# Fitting a nanobody to a recombinase catalytic domain

A lone tyrosine stands among the charged and hydrophobic side chains of this binding site, a surface built largely from helix and strand. The target is a resolvase/invertase-type recombinase catalytic domain-containing protein from Alphaproteobacteria, and the binder is a nanobody. All structures and binding outcomes here are computed predictions, not laboratory measurements.

Target sequence: MTRAAIYARYSSDRQRDASLEDQMRVCQDRAEREGWTVTTCFGDRAISGASLLRKGLQDLIAEATAGRIEIVLTEALDRLNRDQADVATIYKQLSFAGVRIVTLSEG

Starting nanobody: EVQLVESGGGQVETGGSLRLSCQASGSDFSEAVMAWFRQRPGKEREFVATIGGKDDRTTYGSSVKGRFTISRDNAKSTVYLQMNSLKPEDTAVYYCYALSDYGQSWGQGTQVTVSS

Folding the sequences together gives this model.
């Protein structure tokens, strides 16, 4: 059984960004197609400028390092990172925990 | 932070029905994505159903599709799970879940037991 967590990052700008519910819906649909069990979801609100408090992402990393998931499902890679140093750190933490990142744009 | 309280769990015979309720307190219920998860004995917690805050669109896990219906009443800040045609494998602790601008919240869970 492959366990997955969904991660969403969204803004209140309804004209430009997929809503939280759209991101969750499309990620749930992907998990169903793959036969993955979605065990939890995490999310953060995108605030104008960089947000330094990303509790959803921190909780996701904790879930991964505790060995409770194998997949992180997210709409696009830019939902996960704040900047380039952040990307490298997130990837290392997930990779060492044996967790694969799956995006809907690249599968 | 949104606080969630589930109710409506209990014992029911195979083929029976139950309706779970989840009362939300706090801000932003009407824009929160609401969901139900369950944890069957000896199994991982699993997705059951979700309903959007903006458009009320629903998604269901394959094992419950056609039997369970999620709905929400924004005036009462309540989400429901109508469970029909219950089977023993539906026995689980059912958890209400909310994801909003202020993060995610889980209820404490309500036990549903389906006897054969």
């Amino acid at each position: 059984m492959t366990r997955a967590a969904i991660y969403a990052r969204y803004s209140s700008d309804r004209q430009r960004d997929a809503s939280l519910e759209d991101q969750m819906r499309v990620c749930q649909d992907r998990a169903e197609r793959e036969g993955w069990t979605v065990t939890t979801c995490f999310g953060d609100r995108a605030i104008s400028g960089a947000s330094l408090l990303r509790k959803g992402l921190q909780d996701l990393i904790a879930e991964a390092t505790a060995g409770r998931i194998e997949i992180v499902l997210t709409e696009a890679l830019d939902r996960l990172n704040r900047d380039q140093a952040d990307v490298a750190t997130i990837y290392k933490q997930l990779s060492f925990a044996g967790v694969r990142i799956v995006t809907l744009s690249e599968g | 932070e949104v606080q969630l309280v589930e109710s409506g769990g209990g014992q029911v015979e195979t083929g029976g029905s139950l309706r779970l309720s989840c009362q939300a307190s706090g801000s932003d219920f009407s824009e929160a994505v609401m969901a139900w998860f369950r944890q069957r004995p000896g199994k991982e917690r699993e997705f059951v159903a979700t309903i959007g805050g903006k458009d009320d669109r629903t998604t269901y896990g394959s094992s419950v599709k056609g039997r369970f219906t999620i709905s929400r009443d924004n005036a009462k800040s309540t989400v429901y799970l109508q469970m029909n045609s219950l089977k023993p494998e539906d026995t689980a602790v059912y958890y209400c879940y909310a994801l909003s601008d202020y993060g995610q919240s889980w209820g404490q869970g309500t036990q549903v037991t389906v006897s054969s």

Numbering is sequential along each chain, not by an antibody scheme. At the outset, the binder's framework lies against target V38, T39 and T40, its CDR1 and CDR2 loops face the helix bearing E21 and R25, and CDR3 reaches the tyrosine, Y10. Each round alters the incumbent, the best design so far.

## Round 1: R57V and T59E

With R57V and T59E in CDR2, the design ranks far worse. Binder R57 originally rests against the like-charged target R25, while T59 grazes R25, Q28 and D29. The variant cannot be placed reliably, and neither change can be blamed alone.

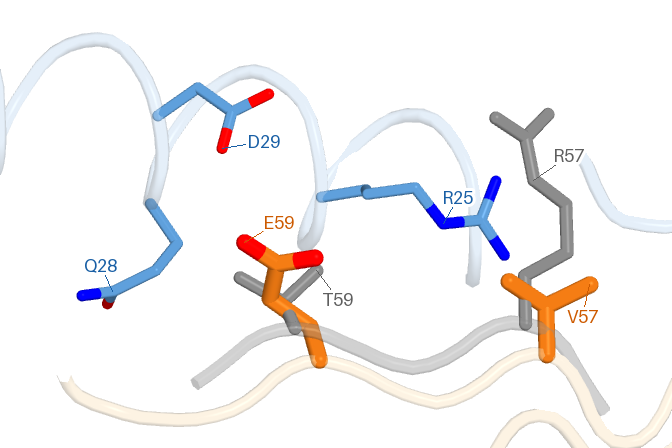
R57V and T59E beside target R25, Q28 and D29, with old side chains gray, new ones orange and target residues blue. In every panel, a dashed line is a polar contact in that particular model; the text counts only contacts that most of the models share.

## Round 2: S100I

S100I, in CDR3, leaves predicted affinity about level and is not kept. The serine has no lasting contact with the target, and isoleucine only brushes Y10, apparently burying too little surface to matter.

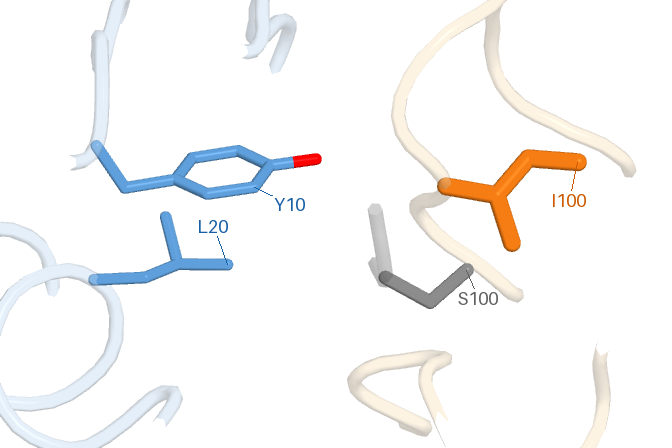
S100I with target Y10 and L20.

## Round 3: G52N

The CDR2 change G52N is predicted to bind better and joins the incumbent. Glycine scarcely reaches target E21, whereas asparagine lies against it and hydrogen-bonds to S19. A small amide plausibly suits this polar spot. Binder R57 also loses its close approach to target R25, which may ease repulsion.

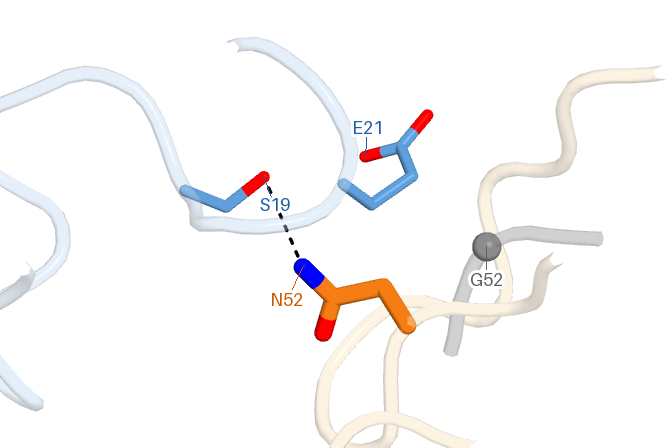
G52N with target S19 and E21.

## Round 4: R57P

R57P ranks lower and is dropped. Proline sits against target E21, which arginine only skims, so closer contact does not explain the result. Losing the positive charge or constraining the CDR2 backbone may be the cost.

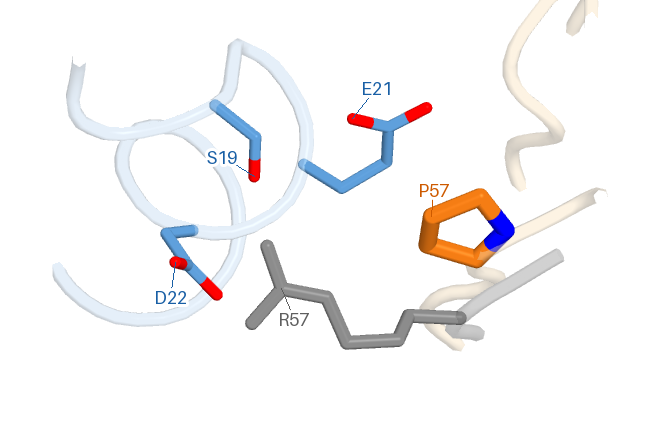
R57P near target S19, E21 and D22.

## Round 5: T59D

T59D makes the nanobody far less likely to bind, by the model. Threonine hydrogen-bonds to target E21 and leans on R25; with aspartate, no dependable binding geometry emerges. Replacing a hydroxyl donor with a carboxylate beside E21 probably turns attraction into repulsion, which could also apply to T59E.

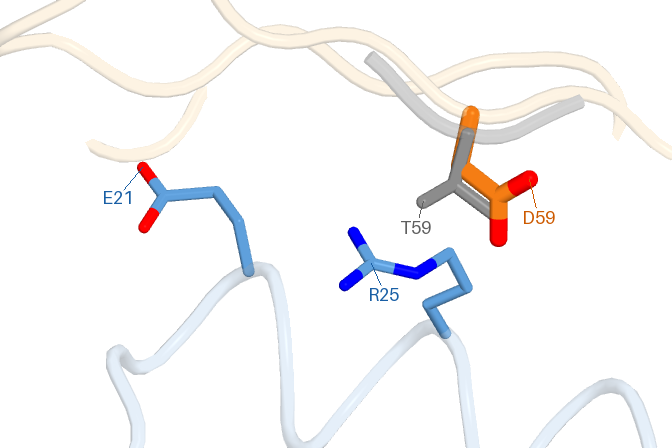
T59D with target E21 and R25.

## Round 6: V33T

V33T, in CDR1, ranks about the same, so valine stays. Both side chains rest on target L20. Their similar branched shapes seem to preserve the fit, and the added hydroxyl finds no target partner.

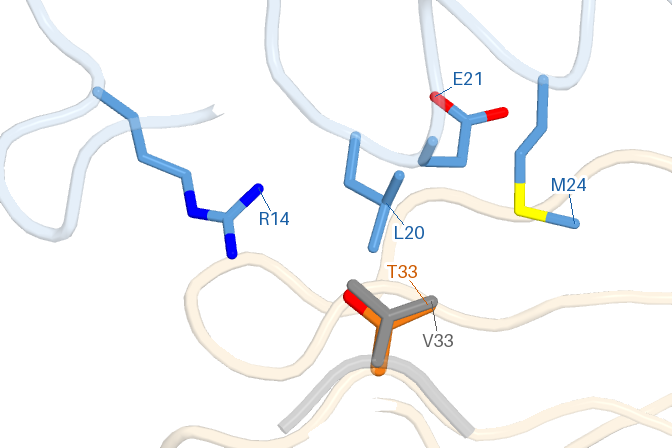
V33T among target R14, L20, E21 and M24.

## Round 7: E31K and N52Y

Predicted affinity is far lower with E31K and N52Y. Binder E31, in CDR1, has no regular target partner, while N52 engages S19 and E21. The variant has no trustworthy placement. Tyrosine may be too bulky here, but the charge reversal could also contribute.

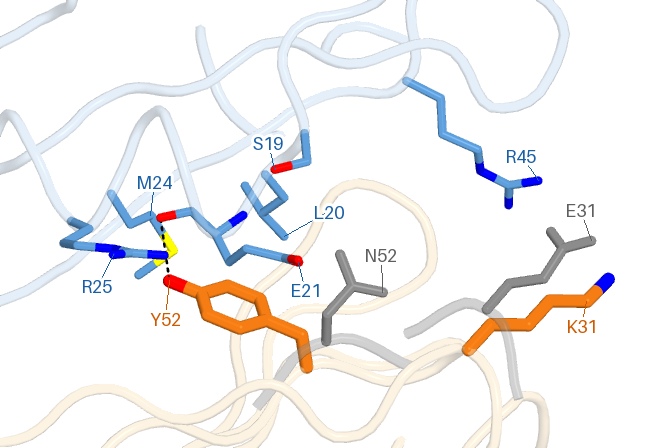
E31K and N52Y with target S19, L20, E21, M24, R25 and R45.

## Round 8: L99Y

L99Y, in CDR3, ranks far lower. Leucine lies against target L20 and G43. Tyrosine keeps both contacts, adds Y10 and hydrogen-bonds to the G43 backbone. These gains do not explain the loss; perhaps accommodating the ring strains the surrounding fit.

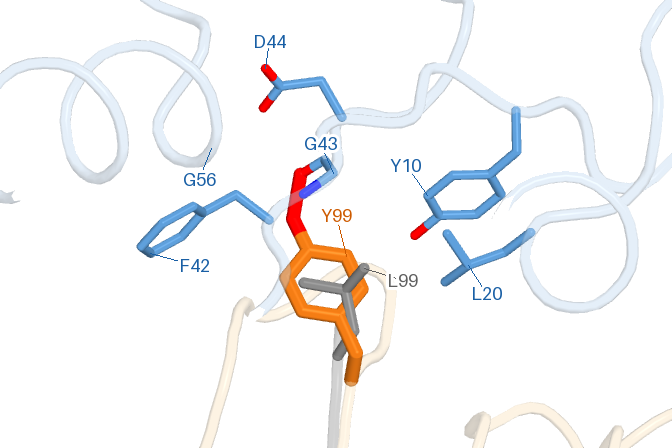
L99Y among target Y10, L20, F42, G43, D44 and G56.

## Round 9: A32L

A32L ranks better and is carried forward alongside G52N. Neither alanine nor leucine at this CDR1 position touches the target consistently, so contacts offer no explanation. The larger side chain might help settle the loop within the nanobody.

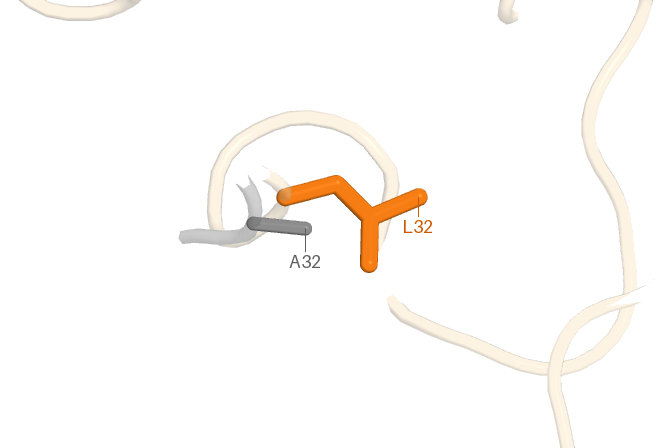
A32L, with no target residue near enough to draw.

## Round 10: L99Y

Applied to the incumbent carrying L32, L99Y is predicted to bind far worse. Tyrosine firms up leucine's light contacts with target L20, F42 and G43, and hydrogen-bonds to the backbones of G43 and G56. However, binder W106 loses its contact with target T40, suggesting that local gains disturb the wider interface.

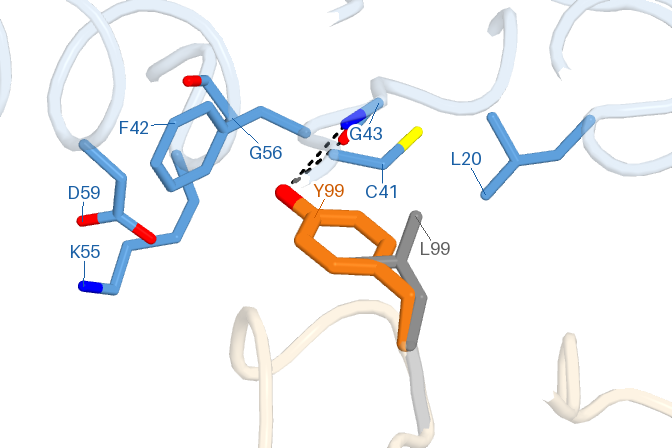
L99Y with target L20, C41, F42, G43, K55, G56 and D59.

## Round 11: Y102E

The ranking hardly moves with Y102E in CDR3, and the incumbent stands. Both residues merely graze target K55. Glutamate could in principle pair with that lysine, but no salt bridge forms.

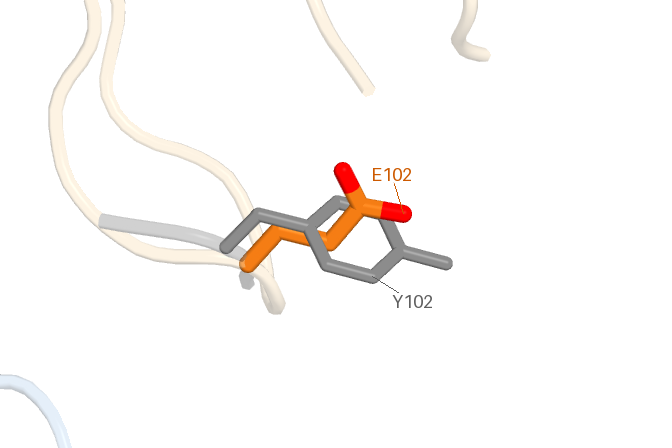
Y102E, with no target residue within drawing range.

## Round 12: Y97T and D101G

Together, Y97T and D101G in CDR3 rank far worse. Binder Y97 lies against target C41 and hydrogen-bonds to its backbone; the shorter threonine does neither. Glycine trades the salt bridge between D101 and target R45 for a backbone hydrogen bond. Elsewhere, binder F37 and Q104 gain contacts with C41, while Q104 leaves F42 and V33 leaves L20. Either change could drive this rearrangement.

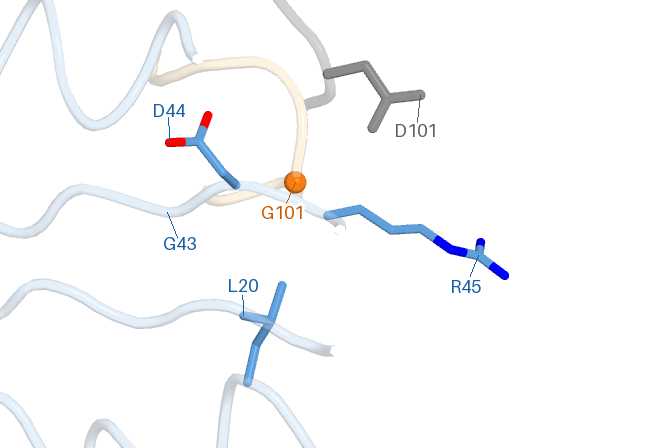
D101G near target L20, G43, D44 and R45, with the old binder overlaid on the new pose.

## Round 13: N52S

N52S is predicted to bind about equally well, and asparagine is retained. Serine preserves the contact with target E21 and adds one with D17. Either small polar side chain seems acceptable here.

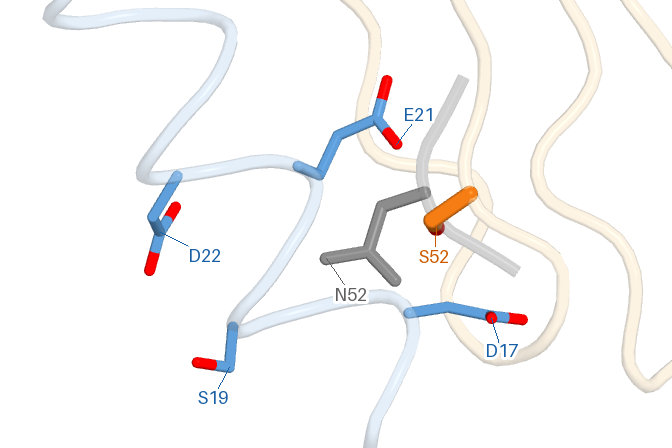
N52S with target D17, S19, E21 and D22.

## Round 14: R57D and L99I

Combining R57D with L99I lowers predicted affinity. In the incumbent, R57 forms a salt bridge with target D22, despite lying near R25; aspartate loses that pairing and only brushes E21. Isoleucine settles on target G43, where leucine lightly touches L20, F42 and G43. The lost bridge is a plausible cause, but the two effects cannot be separated.

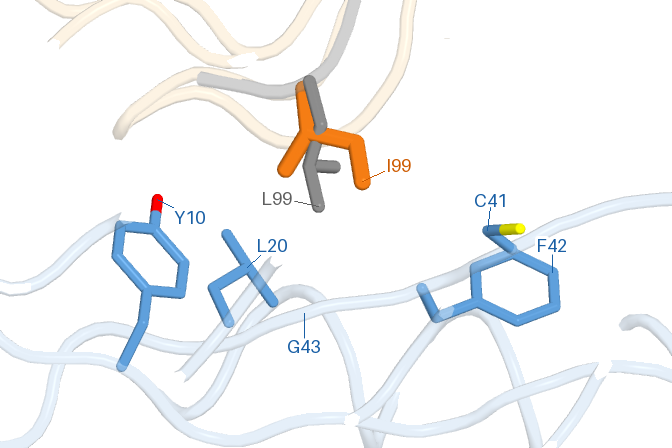
L99I among target Y10, L20, C41, F42 and G43.

## Round 15: V33S and G53P

With V33S in CDR1 and G53P in CDR2, the design ranks higher and becomes the incumbent. Serine keeps valine's contact with target L20 and adds a hydrogen bond to E21. Proline just reaches E21, where glycine has no stable contact. Binder T50 now rests against E21 too, and N52 hydrogen-bonds to it. Better pairing of the carboxylate and a stiffer loop may both help, though neither change is tested alone.

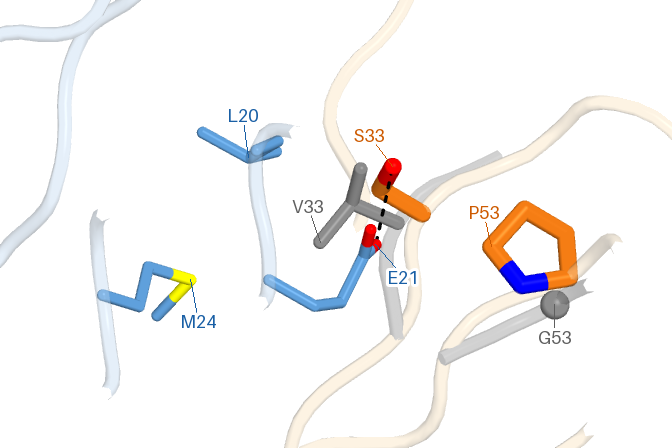
V33S and G53P with target L20, E21 and M24.

## Round 16: T59V

T59V brings no appreciable shift in rank and is not adopted. Valine leans on target R25 as threonine does, while binder F47 gains contact with V38 and binder T50 with M24. The hydroxyl appears dispensable in this incumbent, pointing toward charge as the trouble with T59D.

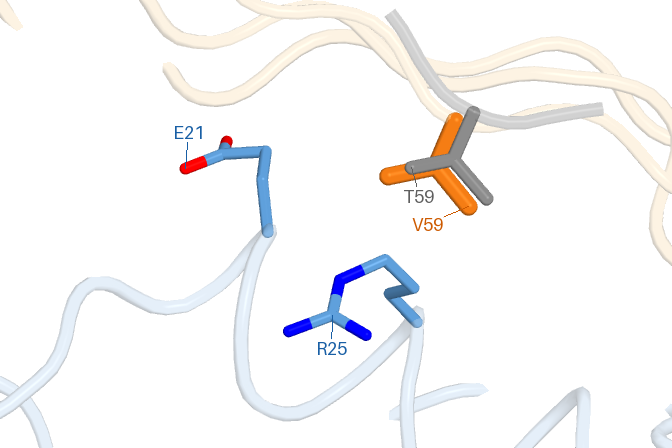
T59V beside target E21 and R25.

## Round 17: L99G

By the model, L99G is far less likely to bind. Leucine nestles against target Y10, L20 and G43, while glycine retains only a faint touch on L20. Binder Q104 also loses its hydrogen bond to T40. New contacts from binder F37, E44 and N52 to target M24, R3 and D22, respectively, apparently cannot replace the missing hydrophobic bulk.

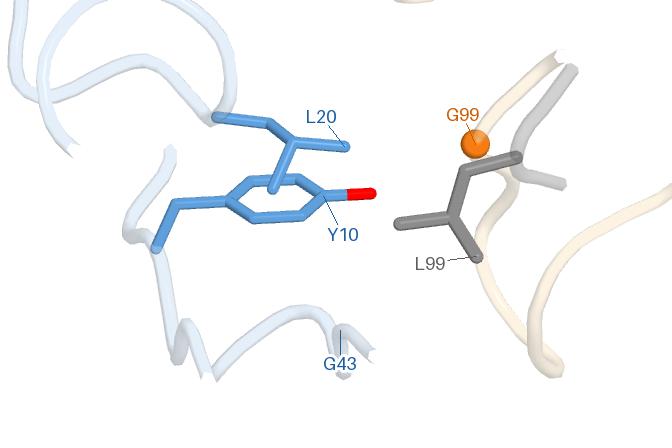
L99G with target Y10, L20 and G43.

## Round 18: I51L

Predicted affinity is essentially unchanged by I51L in CDR2, so isoleucine remains. Both isomers make only glancing contact with target E21. Binder N52 loses its hydrogen bond to E21, suggesting that this single bond is not decisive.

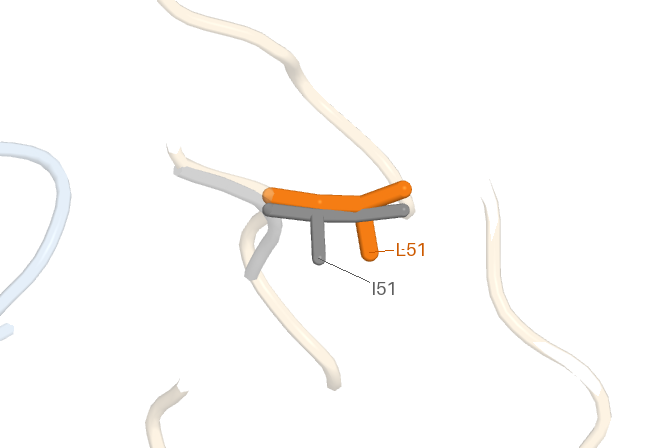
I51L, with no target residue close enough to show.

## The resulting design: A32L, V33S, G52N and G53P

The best design overall comes from round 15. It carries A32L, V33S, G52N and G53P, ranks far better than the starting nanobody, and has a confidently predicted interface.

Final nanobody: EVQLVESGGGQVETGGSLRLSCQASGSDFSELSMAWFRQRPGKEREFVATINPKDDRTTYGSSVKGRFTISRDNAKSTVYLQMNSLKPEDTAVYYCYALSDYGQSWGQGTQVTVSS

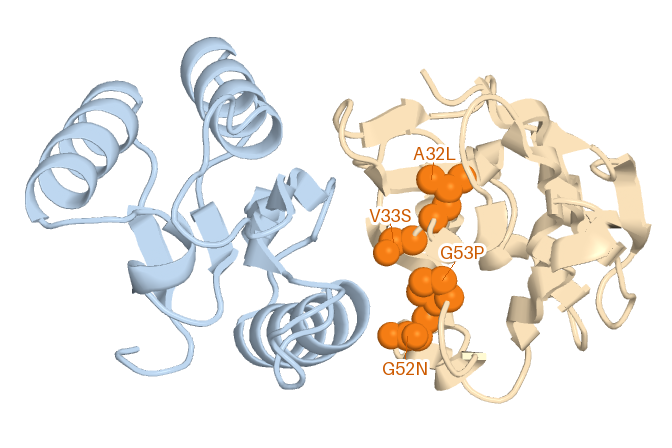
The whole final complex, with the target pale blue, the binder pale orange and side chains that differ from the start as orange spheres.

## What this target wants from a binder

Around target E21, the predictions favor small, neutral hydrogen-bond donors: serine at binder position 33, in company with P53, and asparagine or serine at 52. They prefer arginine at 57, within reach of target D22, and threonine or valine at 59 against R25. Leucine at 32 is favored without any steady contact.

At target Y10, L20 and G43, the preferred occupant is binder L99, seemingly for its intermediate size and hydrophobicity. The modelled interface also retains Y97 against target C41 and D101 paired with target R45. Framework residues supply further contacts, although no round tests them: binder F37 and W106 cover target T40, while binder R45 and F47 hydrogen-bond to the backbones of T39 and V38.

The predictions argue against an acid at 59, proline at 57, and either tyrosine or glycine at 99. They also disfavor N52Y with E31K, R57D with L99I, and Y97T with D101G, each judged only as a pair. Overall, they favor side chains matched in size and charge over those that simply add contacts.